Client: The target is a bacterial YcfA family protein, possibly a single domain of it: MARTPRLYETRALIRRLEQDGWIGRPGKGDHIVFRHPTRTGRVVVDPGKKEIPIGTLRAIYRMAGWEW

The starting binder is this nanobody: QVQLQESGGGLVQAGGSLRLSCAASGRTSSIDIMGWYRQAPGKEREFVATISNGGRAYYADSVKGRFTISRDNAKNTVYLQMNSLKPEDTAVYYCAAFEMIDDYEYYGFSLKVYWGQGTQVTVSS

Co-folded model of the target and the binder:
Amino acid sequence: MARTPRLYETRALIRRLEQDGWIGRPGKGDHIVFRHPTRTGRVVVDPGKKEIPIGTLRAIYRMAGWEW
Amino acid sequence: QVQLQESGGGLVQAGGSLRLSCAASGRTSSIDIMGWYRQAPGKEREFVATISNGGRAYYADSVKGRFTISRDNAKNTVYLQMNSLKPEDTAVYYCAAFEMIDDYEYYGFSLKVYWGQGTQVTVSS
């Protein structure tokens, strides 16, 4: 997988997850929960935040298998 | 239980086209999303395209503009029109169907994935 630019903007991150085959669904509490058919774990995104905190973003990259 | 049957694979010259079909049978009422993944020799299975019941589609960057996913909900069938094929598109293409199982005790869901047996697509230069 090629290096992915650090996607701090929430909408860009969601779009990248969707382009990488992650399946999103609203969870309780207004978060979106993502699962992937061939990767373990889940990614949780708060669509109400404009940007993703760096620690959260780094964890998402690790779960998605993207280069940080 | 959901069973998936792919068809339409084969050998084609670069620049050519193929159309894959995948018919779902069994307990299909719980299937919200269907799609296509592919696996080339020595590589991990990778995302190609998905489509929801409502027709919203997502594509991998490598196929966007060349591949089109579509769906006939009455037939529980998903299609992948592959145009402008390249040798790097050579792979086994797997149909996938996704069932989302609510986790009412926690904020989330589990993903149950049903896979087809795969259909070979070979693009010669």
């Amino acid at each position: 997988m090629a290096r992915t630019p650090r996607l701090y903007e929430t909408r860009a991150l969601i779009r990248r997850l969707e382009q990488d085959g992650w399946i999103g669904r609203p969870g309780k509490g207004d978060h979106i929960v993502f699962r992937h058919p061939t990767r373990t774990g889940r990614v949780v995104v708060d669509p109400g935040k404009k940007e993703i905190p760096i620690g959260t973003l780094r964890a998402i990259y690790r779960m998605a298998g993207w280069e940080w | 239980q959901v069973q998936l049957q792919e068809s339409g694979g084969g050998l084609v010259q670069a620049g050519g086209s193929l159309r894959l079909s995948c018919a779902a049978s069994g307990r299909t009422s719980s299937i919200d999303i269907m799609g296509w993944y592919r696996q080339a020799p020595g590589k991990e299975r990778e995302f190609v395209a998905t489509i929801s019941n409502g027709g919203r589609a997502y594509y991998a960057d490598s196929v966007k503009g060349r591949f089109t996913i579509s769906r006939d909900n009455a037939k529980n069938t998903v299609y992948l029109q592959m145009n402008s094929l390249k040798p790097e598109d050579t792979a086994v293409y797997y149909c996938a169907a996704f069932e989302m199982i609510d986790d009412y005790e926690y904020y989330g869901f589990s993903l149950k994935v049903y896979w087809g047996q795969g259909t070979q697509v070979t693009v010669s230069s």

What does the site look like?

Consultant: All structures here are computed, and every verdict on binding comes from a prediction of the interface rather than a measurement. Numbering runs sequentially along each chain, without an antibody scheme.

The target's strands offer nonpolar Ile23 and Val33 among positively charged Arg25, Lys28 and Arg35, with Pro37 and Arg42 in a nearby loop. The binder covers this surface mainly with CDR3, its third hypervariable loop. Its framework residues Tyr37 and Trp115 also meet target Pro37, while framework Phe47 and CDR2 Tyr58 lie against the end of a target helix, from Glu18 to Gly21.

Each variant is compared with the baseline, meaning the best design so far.

Client: What does Leu111Val do in the binder's CDR3?

Consultant: Predicted affinity decreases sharply, so the start remains the baseline. Leu111 nestles against target Ile23, Arg35, His36 and Pro37, whereas the valine variant cannot be placed reliably on the target. Valine is also nonpolar, but it is shorter and probably fails to fill that space.

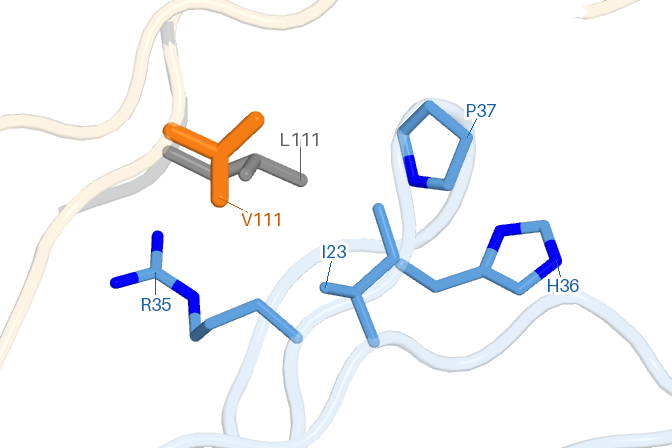
Leu111Val, with the old side chain in gray, the new one in orange, and target Ile23, Arg35, His36 and Pro37 in blue. Dashes in these pictures mark polar contacts in a single prediction; the description keeps to bonds found in a majority of the models.

Client: And Gly108Asp, in the same loop?

Consultant: This variant is a better predicted binder and becomes the baseline. Glycine only grazes target Val33. Aspartate forms salt bridges with target Arg35 and Arg42 and rests against the latter, while binder Tyr107 gains contact with target Gly27. Placing a negative charge beside those arginines is the likely benefit.

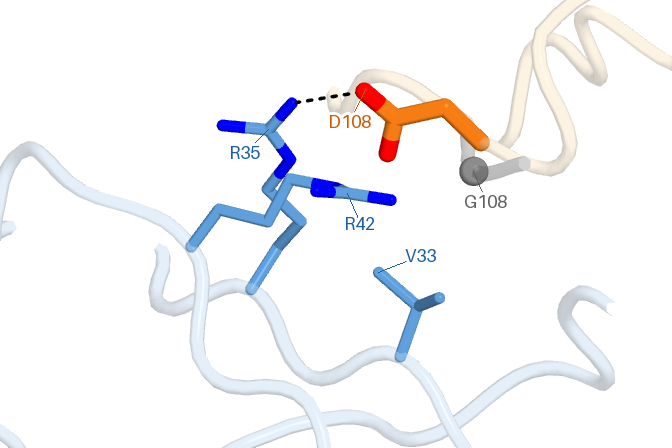
Gly108Asp with target Val33, Arg35 and Arg42.

Client: What about Tyr58Asp in CDR2?

Consultant: It is expected to hurt, and Tyr58 stays. The tyrosine lies against target Glu18, so the edit puts one negative charge close to another. Binder Ile33, in CDR1, also loses contact with target Ile23. Repulsion and lost packing may both contribute.

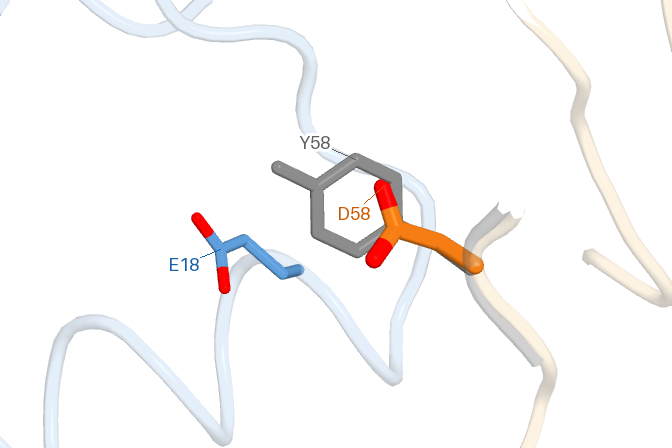
Tyr58Asp beside target Glu18.

Client: How does Tyr107Met fare in CDR3?

Consultant: The variant is less likely to bind, by the model, and is set aside. Tyr107 leans on target Gly27 and Lys28, but methionine finds no lasting contact. Binder Tyr58 gains a hydrogen bond to target Glu18, apparently without making up the difference.

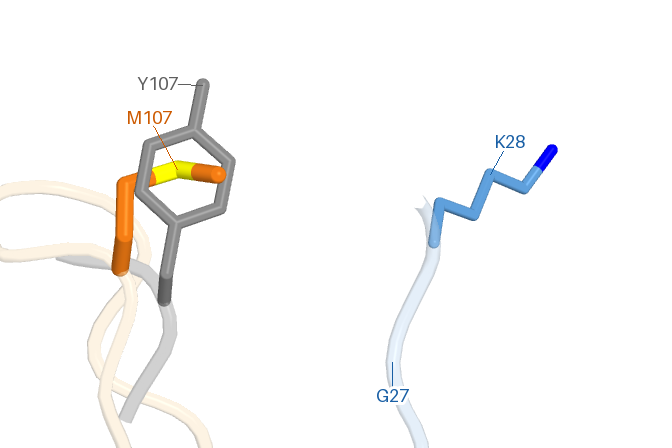
Tyr107Met near target Gly27 and Lys28.

Client: What happens with Phe109Gln, two positions along?

Consultant: It is predicted to be very harmful, so Phe109 stays. The ring sits against target Arg25, Val33 and Arg35, and the residue's backbone hydrogen-bonds to Arg35. With glutamine, the model finds no dependable binding arrangement. A polar amide is probably a poor substitute for a broad ring against valine and the hydrocarbon stems of arginines.

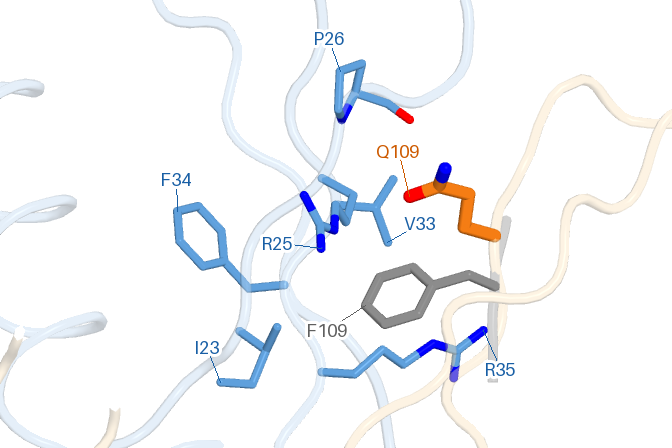
Phe109Gln among target residues including Ile23, Arg25, Val33 and Arg35.

Client: And Tyr107Gly?

Consultant: Predicted affinity is about the same, and the baseline keeps tyrosine. Glycine only brushes target Gly27, Lys28 and Val33. Elsewhere, binder Tyr58 gains a hydrogen bond to target Glu18, and binder Trp115 gains contact with target Pro37. The ring therefore seems dispensable, and its loss alone cannot explain the methionine result. The contacts leave that difference unresolved.

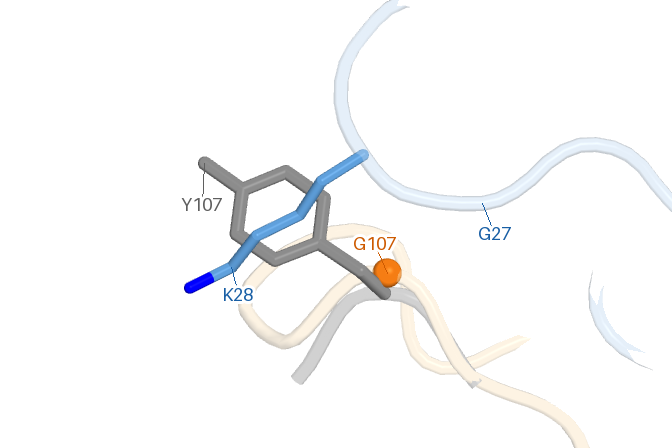
Tyr107Gly with target Gly27 and Lys28.

Client: What does Leu111Tyr give?

Consultant: A far poorer predicted binder, which is not carried forward. Leucine's fit against target Ile23, Arg35, His36 and Pro37 gives way to a complex too uncertain to interpret. Tyrosine may be too bulky or too polar here. Together with the valine result, this suggests a space that is selective about size and shape.

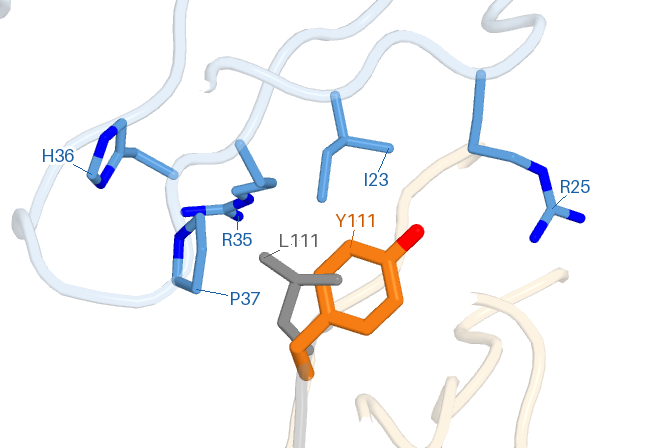
Leu111Tyr with target Ile23, Arg25, Arg35, His36 and Pro37.

Client: How about Phe98Asn, near the beginning of CDR3?

Consultant: It is predicted to be harmless, but offers no clear gain, so the baseline stands. Phenylalanine touches target Ile23 and Pro37, and asparagine keeps only the Ile23 contact. An aromatic ring does not appear necessary at this position.

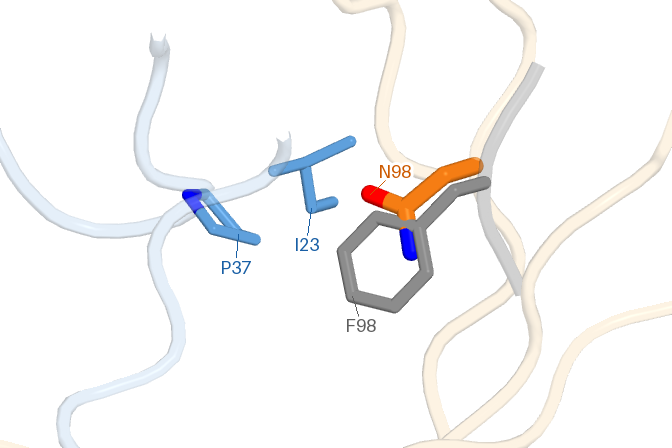
Phe98Asn beside target Ile23 and Pro37.

Client: And nearby Met100Ile?

Consultant: Predicted affinity increases, and the baseline now carries Met100Ile/Gly108Asp. Both side chains lie against target Arg25, but with isoleucine present, binder Phe109 also reaches target Ile23. The branched, less flexible side chain may help settle the loop, so the benefit could be partly indirect.

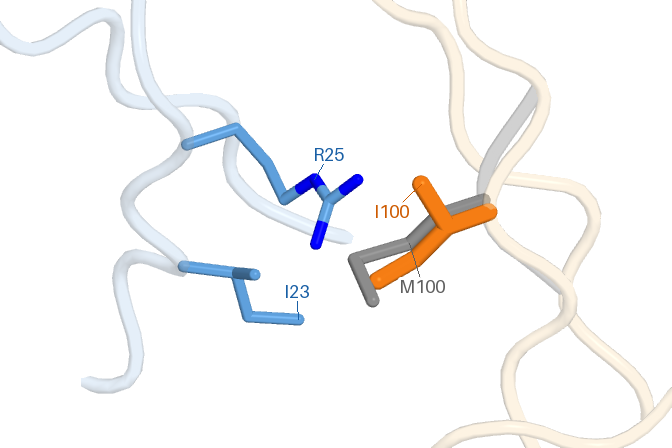
Met100Ile with target Ile23 and Arg25.

Client: What about Ile100Asp at that same position?

Consultant: Predicted affinity decreases greatly, so Ile100 stays. Aspartate keeps the contact with target Arg25 and adds a salt bridge to it. However, binder Asp102 loses its own bridge to that arginine, and binder Phe109 loses contact with target Ile23. The neighbouring aspartates may compete and disturb the loop. A new charge pair has to be weighed against what it displaces.

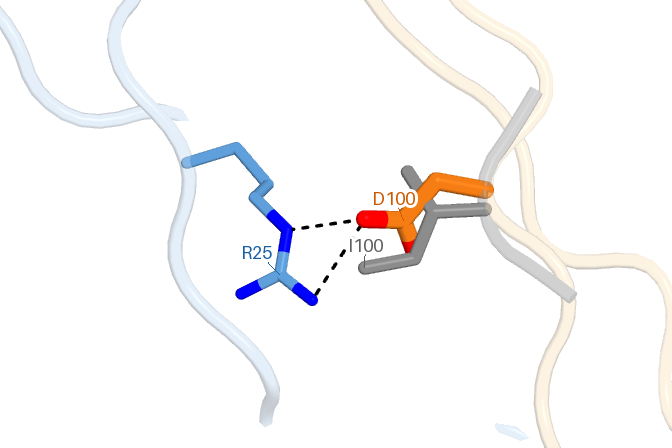
Ile100Asp beside target Arg25.

Client: How does Asp108Trp compare with the baseline?

Consultant: It is a poorer predicted binder, and Asp108 is retained. Tryptophan lies against target Val33 and Arg42 but gives up the salt bridges to Arg35 and Arg42. Complementary charge seems to be worth more here than a large contact surface.

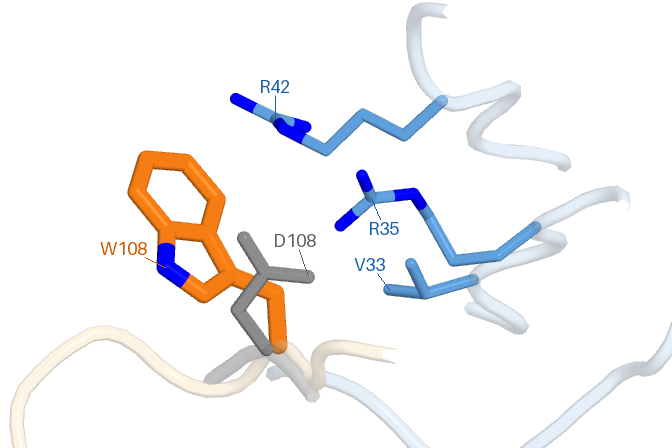
Asp108Trp with target Val33, Arg35 and Arg42.

Client: What is the prediction for Phe109Glu?

Consultant: By the model, this variant is much less likely to bind, and it is dropped. Phenylalanine contacts target Ile23, Arg25, Val33 and Arg35, while the glutamate variant has no trustworthy placement. Despite the nearby arginines, this spot probably needs nonpolar bulk, and burying a charge is generally costly.

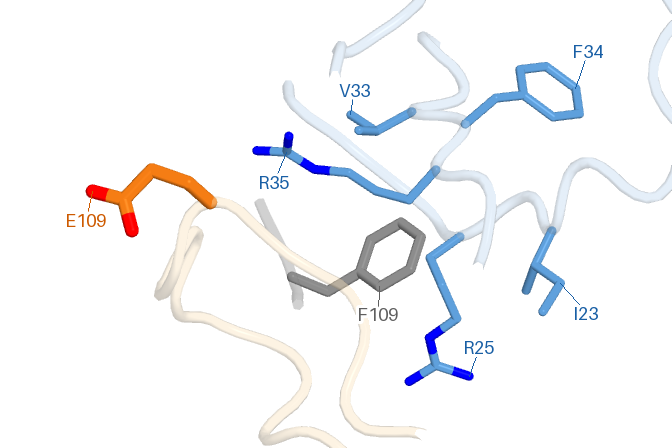
Phe109Glu laid onto the earlier design's pose, with target Ile23, Arg25, Val33, Phe34 and Arg35.

Client: And Asp102Glu, also in CDR3?

Consultant: Predicted affinity hardly moves, so Asp102 stays. Either acid forms a salt bridge with target Arg25, which suggests there is enough play to accommodate glutamate's extra carbon.

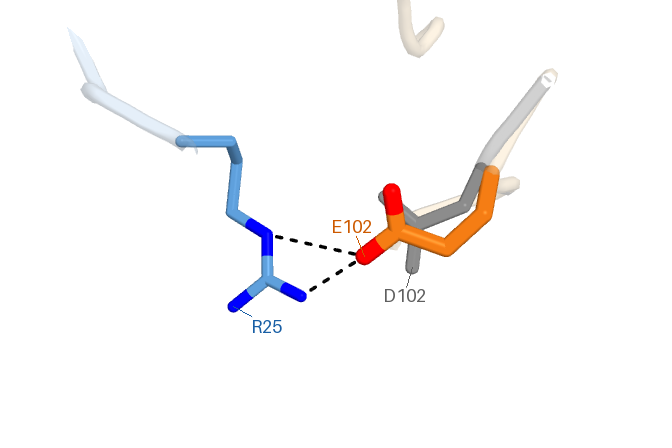
Asp102Glu beside target Arg25.

Client: What does Phe109Tyr do?

Consultant: It is expected to hurt, and the baseline keeps phenylalanine. Tyrosine preserves the packing with target Arg25, Val33 and Arg35 and the backbone hydrogen bond to Arg35. It also hydrogen-bonds to the target backbone at Ile23, Val33 and Arg35, but loses the packing against Ile23. Those bonds may not repay the cost of stripping water from a hydroxyl and making room for it.

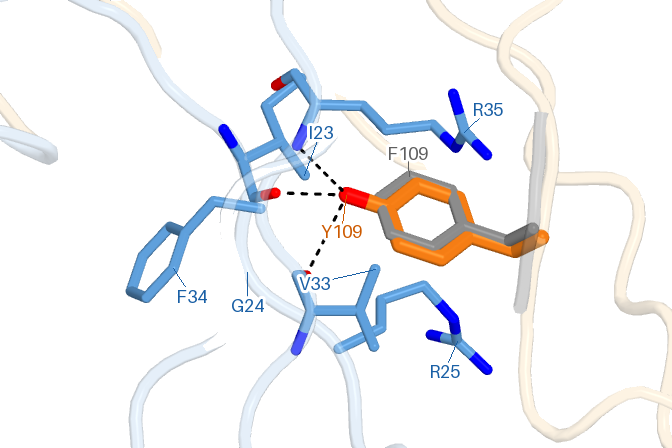
Phe109Tyr among target residues including Ile23, Arg25, Val33 and Arg35.

Client: How about Tyr59Thr in CDR2?

Consultant: The edit is predicted to be neutral and is not adopted. Both residues make only glancing contact with target Gln19, consistent with a position at the fringe of the interface.

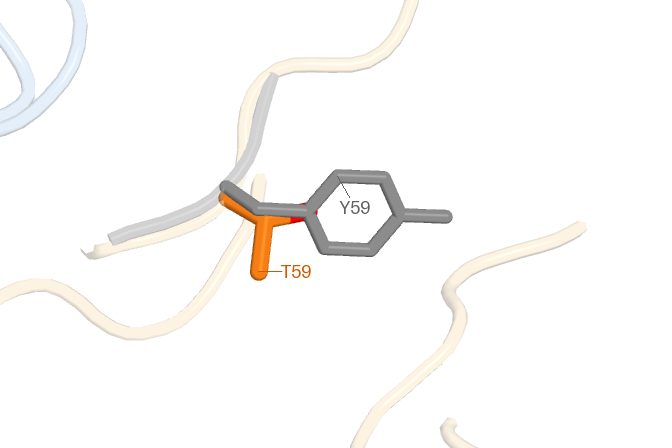
Tyr59Thr, with no target residue close enough to be drawn.

Client: What happens with Phe98Ile?

Consultant: It is expected to help, and it joins the baseline. Isoleucine touches target Ile23 and Pro37 just as phenylalanine does, so the contacts alone do not explain the gain. A compact nonpolar side chain may fit more comfortably than the ring while keeping the Pro37 contact that asparagine lacks.

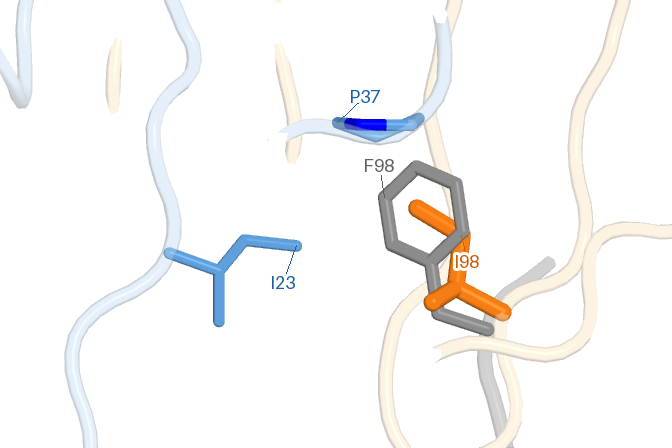
Phe98Ile beside target Ile23 and Pro37.

Client: And Asp102Pro?

Consultant: The variant is about as likely to bind, by the model, and Asp102 remains. The salt bridge to target Arg25 gives way to a faint touch from proline. That bridge seems to add little, unless proline compensates by stiffening the loop. Its loss is therefore unlikely to be the whole explanation for Ile100Asp.

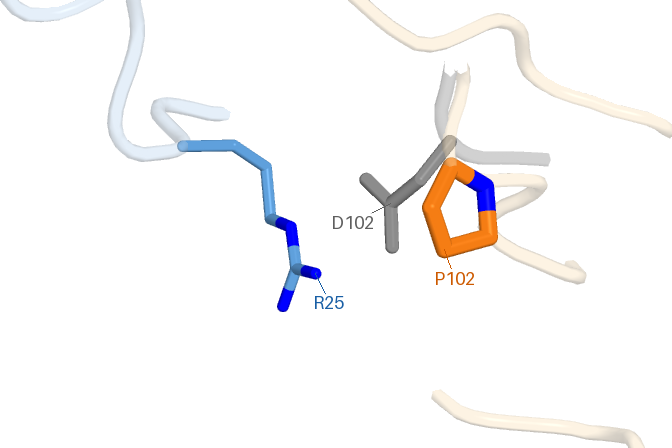
Asp102Pro near target Arg25.

Client: What about Phe109Gly?

Consultant: Predicted affinity decreases steeply, and the edit is rejected. Glycine keeps the backbone hydrogen bond to target Arg35 but loses the ring's packing with target Ile23, Arg25, Val33, Phe34 and Arg35. Binder Leu111 also loses contact with target Ile23. The side chain appears to provide most of this position's value and may support its neighbour too.

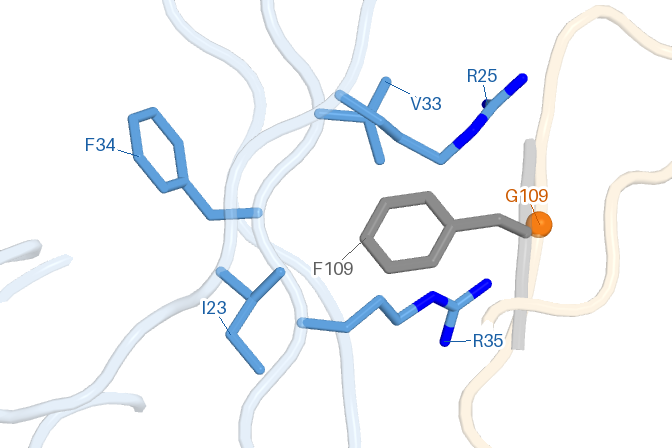
Phe109Gly with target Ile23, Arg25, Val33, Phe34 and Arg35.

Client: Which design ranks highest overall?

Consultant: The one carrying Phe98Ile/Met100Ile/Gly108Asp. It is a far better predicted binder than the start, and its interface is modelled with confidence. Its sequence is: QVQLQESGGGLVQAGGSLRLSCAASGRTSSIDIMGWYRQAPGKEREFVATISNGGRAYYADSVKGRFTISRDNAKNTVYLQMNSLKPEDTAVYYCAAIEIIDDYEYYDFSLKVYWGQGTQVTVSS

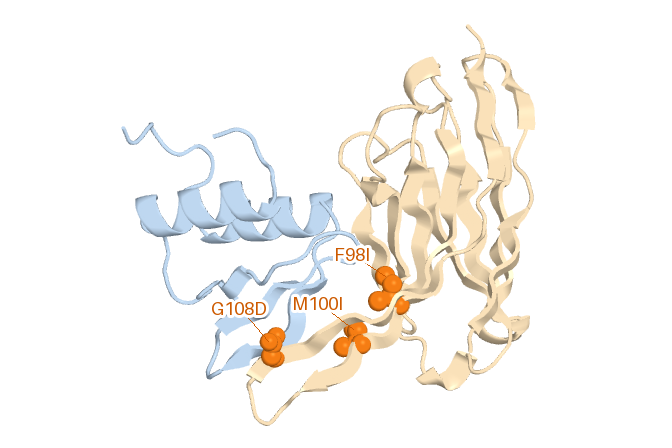
The whole final complex, with the target in pale blue, the binder in pale orange, and the side chains of Phe98Ile/Met100Ile/Gly108Asp as orange spheres.

Client: So what does this target want from a binder?

Consultant: The predictions favor a closely fitted nonpolar core in CDR3. Binder Phe109 and Leu111 appear to carry the interface, covering the target surface around Ile23, Val33, Arg35 and Pro37. Every replacement tried at either position lowers predicted affinity, even the conservative ones.

Around that core, they favor isoleucine at binder position 98, against target Ile23 and Pro37, and at position 100, against target Arg25. Aspartate suits binder position 108, where it pairs with target Arg35 and Arg42. Binder positions 59 and 102 tolerate the edits tried, and position 107 accepts tyrosine or glycine, though methionine is expected to hurt.

The predictions argue against adding acids simply because the site is rich in arginine. Avoid them at binder positions 100 and 109, where nonpolar packing seems to matter more, and at position 58, where tyrosine is the better modelled neighbour for target Glu18.